Nanobody design against an Enterococcus phage gp6-like head-tail connector protein

Target sequence: MNKEQANELATKELANFKKRMKIFGKSEDENLENILSASFMRINQLVGPYDANNDLNFIELVFERSRYAYNDSIEYFEGNFQSFILDYSLQNMIMDGD

Starting nanobody, numbered sequentially along the chain: QVQLQESGGGLVQPGGSLRLSCAASGSTSGIHLMGWYRQPPGKQREWVATILYIGLAAYADSVKGRFAISRDNAKNTVYLQMNDLKPEDTAVYYCNAQAGYSSSWGQGTQVTVSS

This is the structural model for those sequences.
Amino acid sequence: MNKEQANELATKELANFKKRMKIFGKSEDENLENILSASFMRINQLVGPYDANNDLNFIELVFERSRYAYNDSIEYFEGNFQSFILDYSLQNMIMDGD
Amino acid sequence: QVQLQESGGGLVQPGGSLRLSCAASGSTSGIHLMGWYRQPPGKQREWVATILYIGLAAYADSVKGRFAISRDNAKNTVYLQMNDLKPEDTAVYYCNAQAGYSSSWGQGTQVTVSS
Repeated sequence: MNKEQANELATKELANFKKRMKIFGKSEDENLENILSASFMRINQLVGPYDANNDLNFIELVFERSRYAYNDSIEYFEGNFQSFILDYSLQNMIMDGD
Repeated sequence: QVQLQESGGGLVQPGGSLRLSCAASGSTSGIHLMGWYRQPPGKQREWVATILYIGLAAYADSVKGRFAISRDNAKNTVYLQMNDLKPEDTAVYYCNAQAGYSSSWGQGTQVTVSS
């Protein structure tokens, strides 16, 4: 996932993230989009590609990472979510190469 | 496109050790996990171990405590340290890497555990 793709997804999900965080108004929108974009790119690196059709777990990881970043706690996210990251990655392993 | 090259297989006595290596080349920046699979004689290929880019690892129950997977991100190389080998570990061992929606397989390396 490149930066332009992540920015598009961040813009798409901004309203949902704000609703989850109970953030009202538009004054933080640029900061929140930057946080979401970084989260989309990092989660893609951790667990593989985002599938917009069927990937609530991917979006959950993106929103939780973004919540940690927003609360100045990003250094704890991956440690606290290790089991989720590993289990999700194992469920989506592709076996079809042979 | 990702190319994988395995090495380190061979013949070893029960209780012995081997270390397999798998070097990835080509379009490696998208790889989010790598792993090892094995195909015992006359059986289907089975999962052995997986390691994520960030170093989290998981193992099949049959190898837990005896095998250790590790990675060197600078070399795009994954290792499988196999200790306390048993005859039932005899198989062709395959490296796998997943990038995006695709997976790539190595050619396989033979491991034979025999007296």

All structures and binding effects described here were computed, and none was measured.

The first variant combined Q98R and Y101F in CDR3 of the starting design, the initial template. Q98 had touched target M93 and I94, hydrogen bonding to the I94 backbone, while Y101 had rested on target P49 and bonded to the Y50 backbone. The pair was predicted to impair binding and was dropped. R98 formed a salt bridge with target D96 and a hydrogen bond to the M93 backbone, and F101 touched P49 and D51. These gains apparently did not repay the loss of the original hydrogen bonds, though neither swap could be blamed individually.

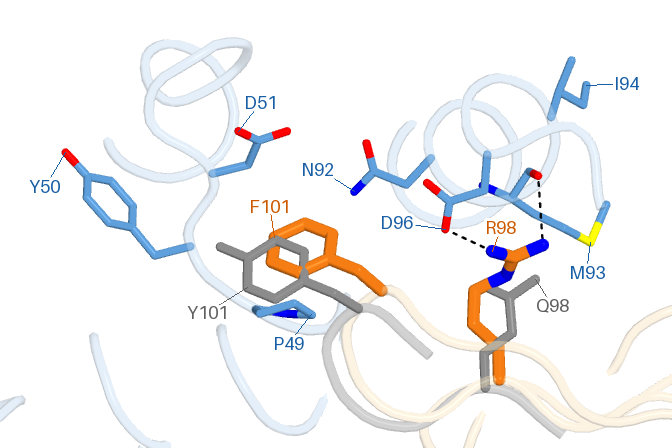
Q98R and Y101F near target P49, Y50, M93, I94 and D96, with old side chains in gray, new ones in orange and target residues in blue. Dashes in these pictures mark polar contacts in a single prediction; the text goes by what most predictions agree on, which may be fewer bonds.

S102R replaced a CDR3 serine that only grazed target I94. It was predicted to be harmless but no help, and the template stayed. Arginine also just brushed I94 and found no partner for its charge.

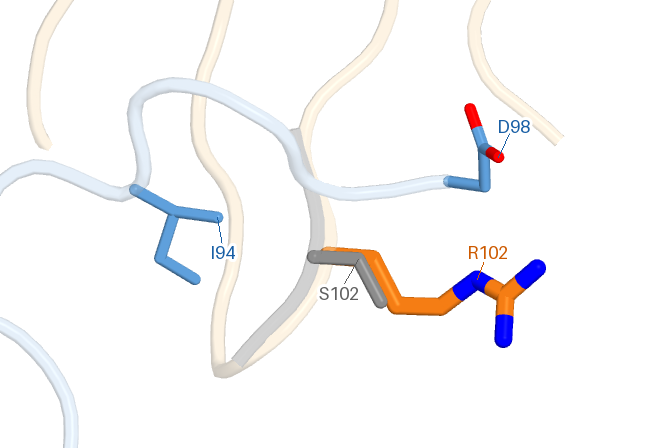
S102R with target I94 and D98.

In CDR2, L56I altered a leucine lying against Q82 and L86 on a target helix. This variant was expected to be a weaker binder and was set aside. Isoleucine reached the same residues, while the nanobody's framework W47 lost touch with target M93. Branching closer to the backbone may have fitted the helix less well.

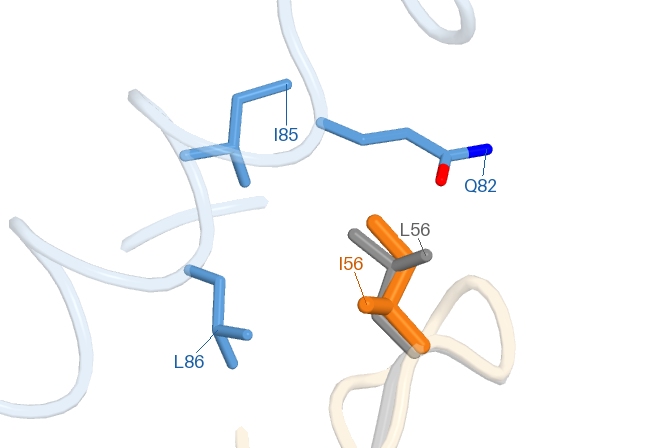
L56I beside target Q82, I85 and L86.

L56N changed the same leucine, together with S103A at a CDR3 serine touching target I94. The combination was predicted to bind more weakly and was not kept. A103 still met I94, whereas N56 hydrogen bonded to target Q82 but left L86. Losing that hydrophobic contact was a plausible cause, although the alanine could have contributed.

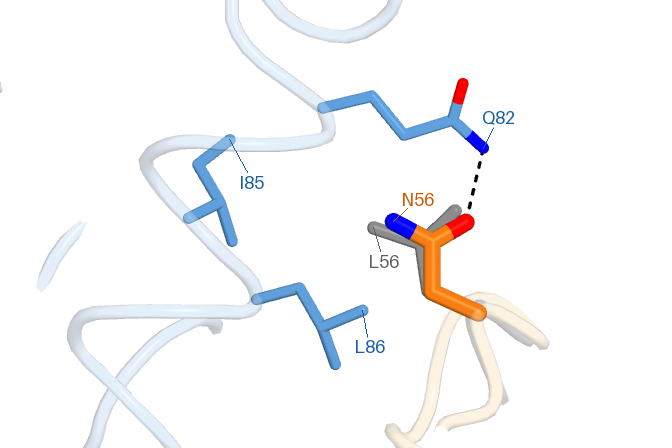
L56N beside target Q82, I85 and L86.

Next came H32W in CDR1 and N96W in CDR3. The histidine had lain against target V47 and G48, and the asparagine had scarcely reached I94. Together the swaps were predicted to improve binding, and this variant became the template. W32 kept the histidine's contacts and extended to target P49, S89 and N92. W96 settled against target M93, and framework W47 picked up M95. The large rings probably buried surface that the smaller residues had left open, but their separate contributions were unknown.

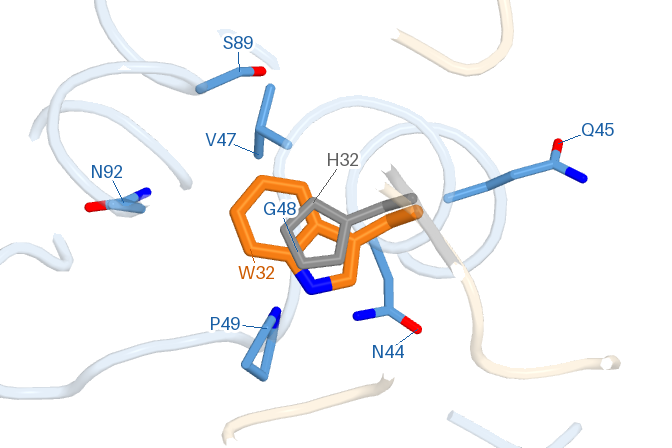
H32W among target V47, G48, P49, S89 and N92.

S102R was tried on this template, where the serine had no stable contact with the target. Predicted binding was essentially unchanged, and the swap was not adopted. Arginine made no lasting contact either. Elsewhere, nanobody Y101 gained target I94 and W47 lost M95.

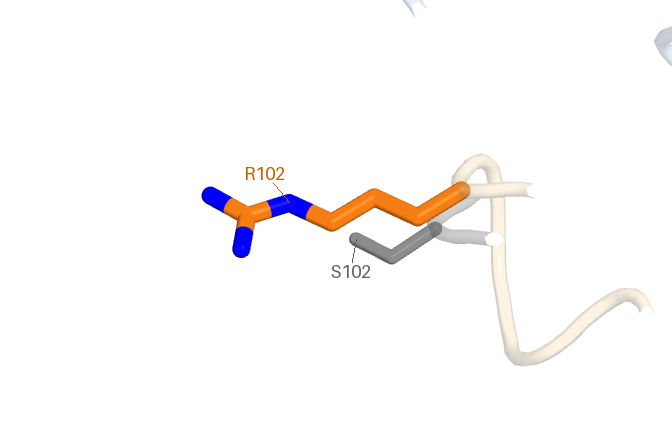
S102R, with no target residue near enough to be drawn.

Y53M in CDR2 was then paired with Y101F. Y53 had touched target R42 and Q45, hydrogen bonding to the latter, and Y101 had rested on P49. The variant was predicted to bind more tightly and took over as the template. M53 touched only Q45, F101 stayed on P49, and nanobody W96 gained a hydrogen bond to the target's I94 backbone, while W47 lost M95. With losses offsetting the new bond, the contacts offered no clear explanation.

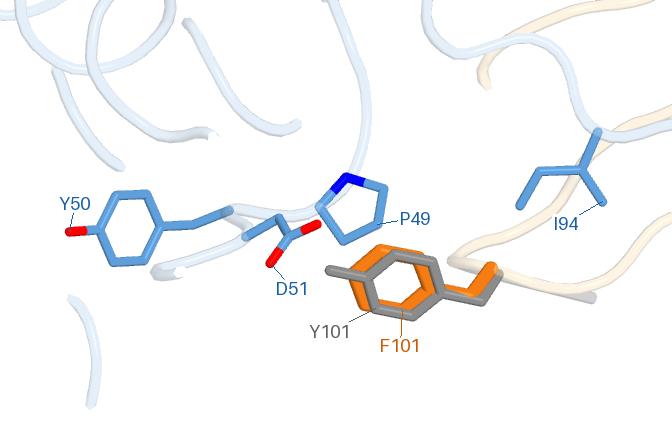
Y101F near target P49, Y50, D51 and I94.

S102R was applied again, to a serine that still lacked a steady partner. It was predicted to be neutral, so the template kept serine. The arginine remained unengaged, suggesting that this position lay outside the working interface.

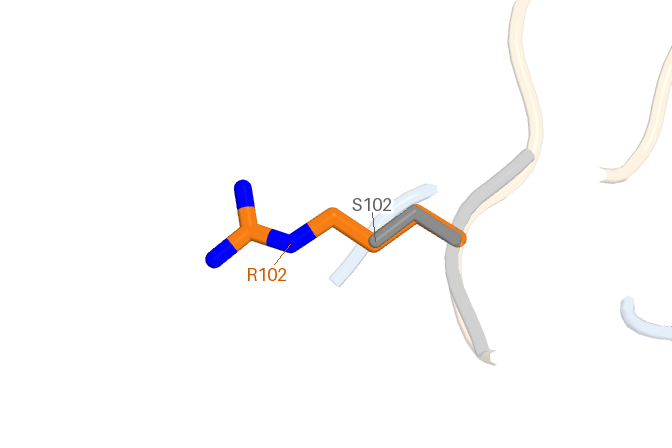
S102R, with no target residue within drawing range.

A58M and S103E changed a CDR2 alanine touching target L90 and a serine that now hydrogen bonded to the target's I94 backbone. The pair was predicted to be very harmful and was discarded. The complex could not be modelled reliably, so no new contacts could be read. Methionine may have crowded L90, or glutamate may have broken the serine's bond and brought negative charge near the target's acidic tail.

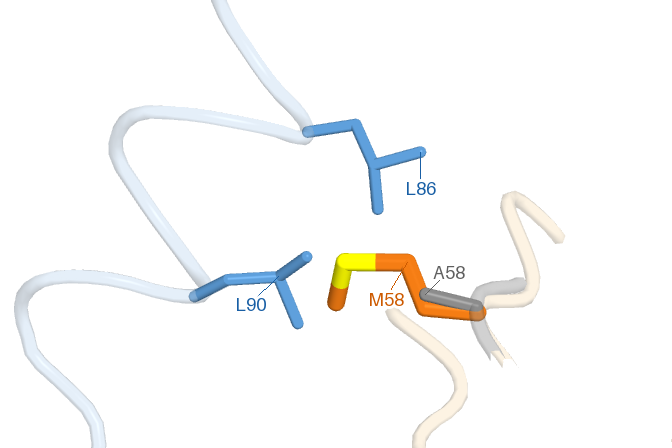
A58M beside target L86 and L90, with the variant overlaid on the template's pose.

A57L enlarged a CDR2 residue that had only marginal contact with target L86. The swap was predicted to impair binding severely, and alanine was retained. Leucine hardly reached L86 either, but the contacts around it shifted. Target I85 passed from nanobody L52 to L56, and W96 and Q98 lost hydrogen bonds to the backbone of target I94 and N92, respectively. The extra bulk may have disturbed how CDR2 was seated.

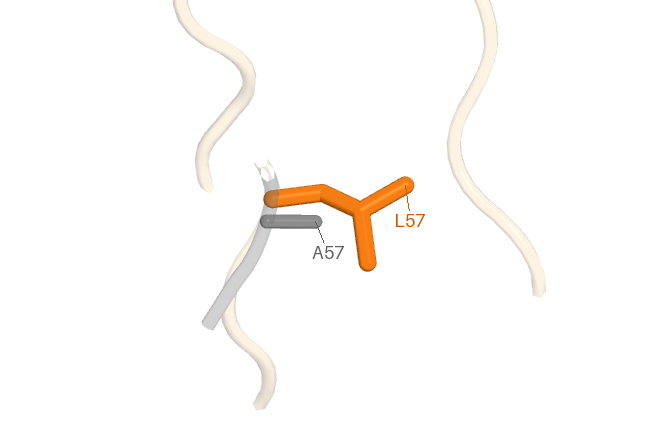
A57L, with no target residue close enough to be shown.

T50Y put an aromatic ring in place of a CDR2 threonine nestled against target L90 and M93. This variant was expected to be a much weaker binder and was rejected. The tyrosine kept both partners, added L86 and hydrogen bonded to the L90 backbone. Nanobody W32 and W105 also gained contacts, but W47, L52 and A58 lost target M93, I85 and L90, respectively. The ring probably won its contacts by displacing neighbors that had already fitted well.

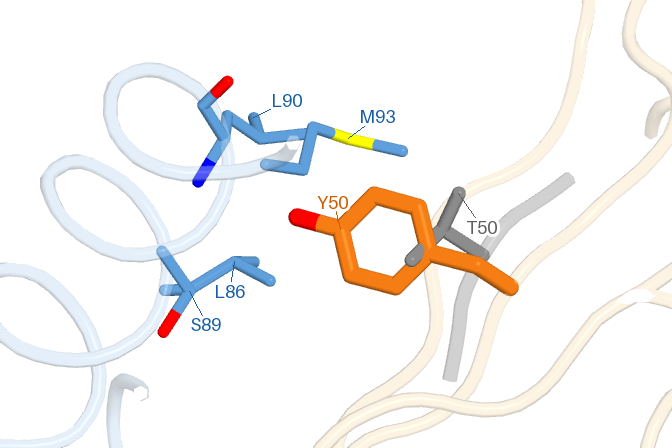
T50Y among target L86, S89, L90 and M93.

F101Y restored the hydroxyl to the ring resting on target P49. It was predicted to make little difference, and phenylalanine stayed. Y101 touched P49 and I94, while nanobody W96 lost its backbone hydrogen bond. Since either ring served, Y53M was the likely source of the earlier paired gain, and Q98R the likelier cause of the first variant's loss.

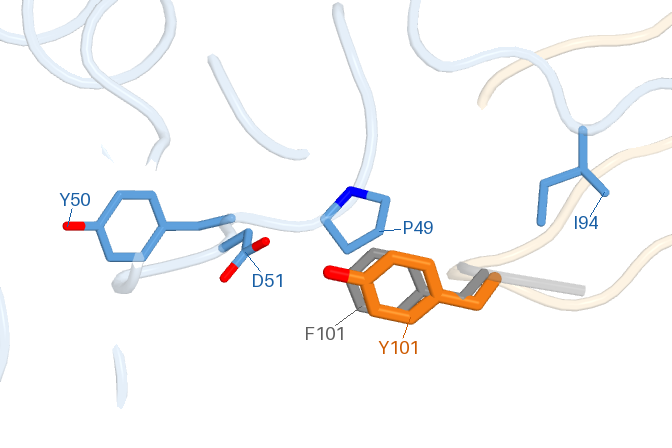
F101Y near target P49, Y50, D51 and I94.

L56Q placed an amide where leucine met target Q82 and L86. Binding was predicted to be far weaker, and the swap was dropped. Glutamine touched both residues but made no hydrogen bond to them, while nanobody W47 lost target M93 and W96 lost its bond to I94. A polar group against L86 would give up water without compensation, which may explain the cost.

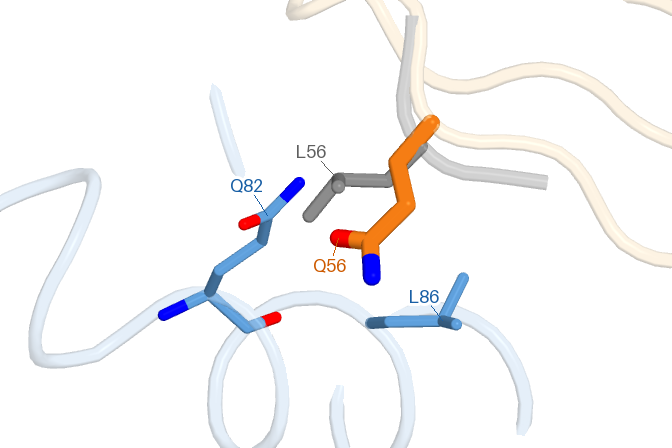
L56Q beside target Q82 and L86.

L56I was revisited on the current template, at the same contact with target Q82 and L86. It was predicted to be harmful, so leucine remained. Isoleucine again kept both partners while W47 lost target M93. Taken together, the swaps here suggested that leucine's shape mattered as well as its hydrophobicity.

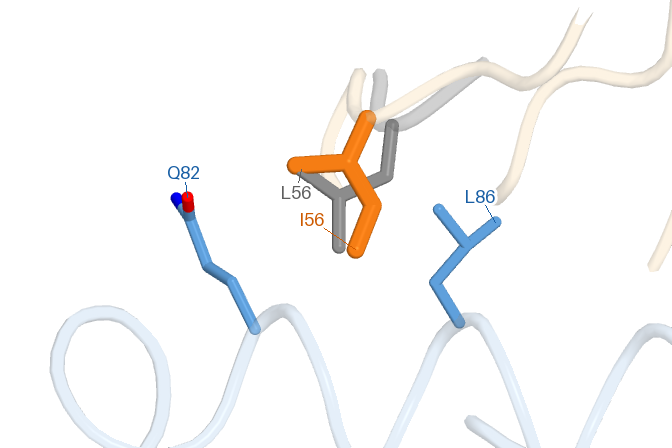
L56I beside target Q82 and L86.

L33I and L52I changed a CDR1 leucine touching target M93 and a CDR2 leucine lying across I85, L86 and S89. The pair was predicted to leave binding about the same and was not carried forward. I33 held M93, but I52 only skimmed target L46, I85 and S89. Nanobody W32 gained M93 as W47 lost it, and W96 and Q98 each lost a backbone hydrogen bond. Why this looser fit was tolerated was unclear, but it cautioned against blaming earlier setbacks on those same lost contacts.

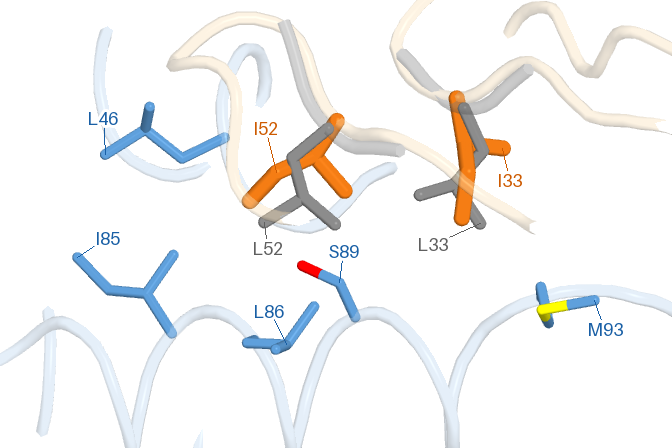
L33I and L52I near target L46, I85, L86, S89 and M93.

I54N made a polar residue of a CDR2 isoleucine touching target L46. It was predicted to be helpful, and the variant became the template. Asparagine kept L46 and added a hydrogen bond to target E78. Nanobody L56 also reached I85, while W96 lost its bond to I94. The amide probably paid off because it found a polar partner without giving up the existing contact.

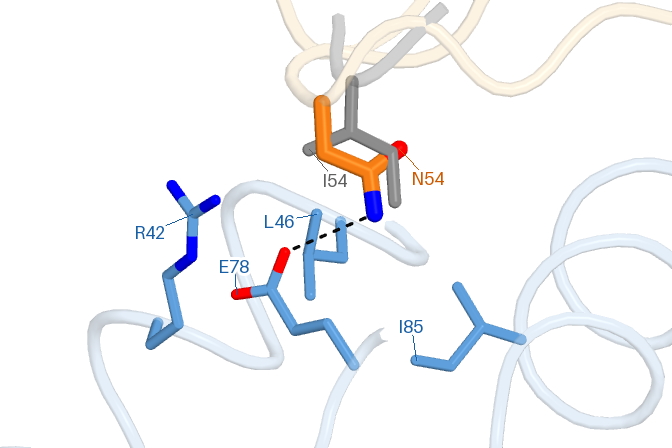
I54N among target R42, L46, E78 and I85.

That variant was the best overall. It carried H32W, Y53M, I54N, N96W and Y101F, had a confidently modelled interface, and was predicted to bind far more tightly than the starting design.

Final nanobody: QVQLQESGGGLVQPGGSLRLSCAASGSTSGIWLMGWYRQPPGKQREWVATILMNGLAAYADSVKGRFAISRDNAKNTVYLQMNDLKPEDTAVYYCWAQAGFSSSWGQGTQVTVSS

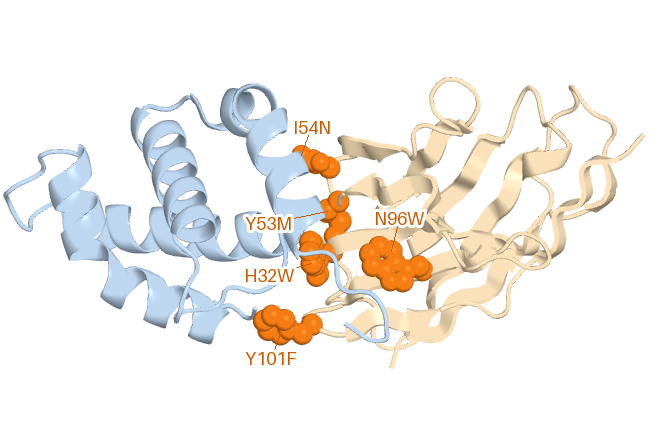
The final complex, with the target in pale blue, the nanobody in pale orange and side chains that differ from the start as orange spheres.

The predictions favored a close, mostly hydrophobic fit along the target from I85 to M95. Against the helix, they favored nanobody L56, a leucine or similar residue at 52, and small residues at 50, 57 and probably 58. Around target M93 to D96, nanobody L33, Y37, W96 and W105 supplied packing, and Q98 supplied hydrogen bonds to the N92 and I94 backbone. Tryptophans at 32 and 96 were favored as a pair, with W32 spanning the target's V47 to P49 stretch and the helix at S89 and N92. Either phenylalanine or tyrosine suited 101, methionine seemed preferable to tyrosine at 53, and asparagine suited 54, within reach of target E78.

The predictions disfavored isoleucine or polar residues at 56, added bulk at 50 or 57, and the A58M and S103E combination. Arginine offered nothing at 102, and its salt bridge from 98 came in a variant expected to bind more weakly. New contacts were a poor guide on their own, and seemed most useful when they preserved the packing already in place.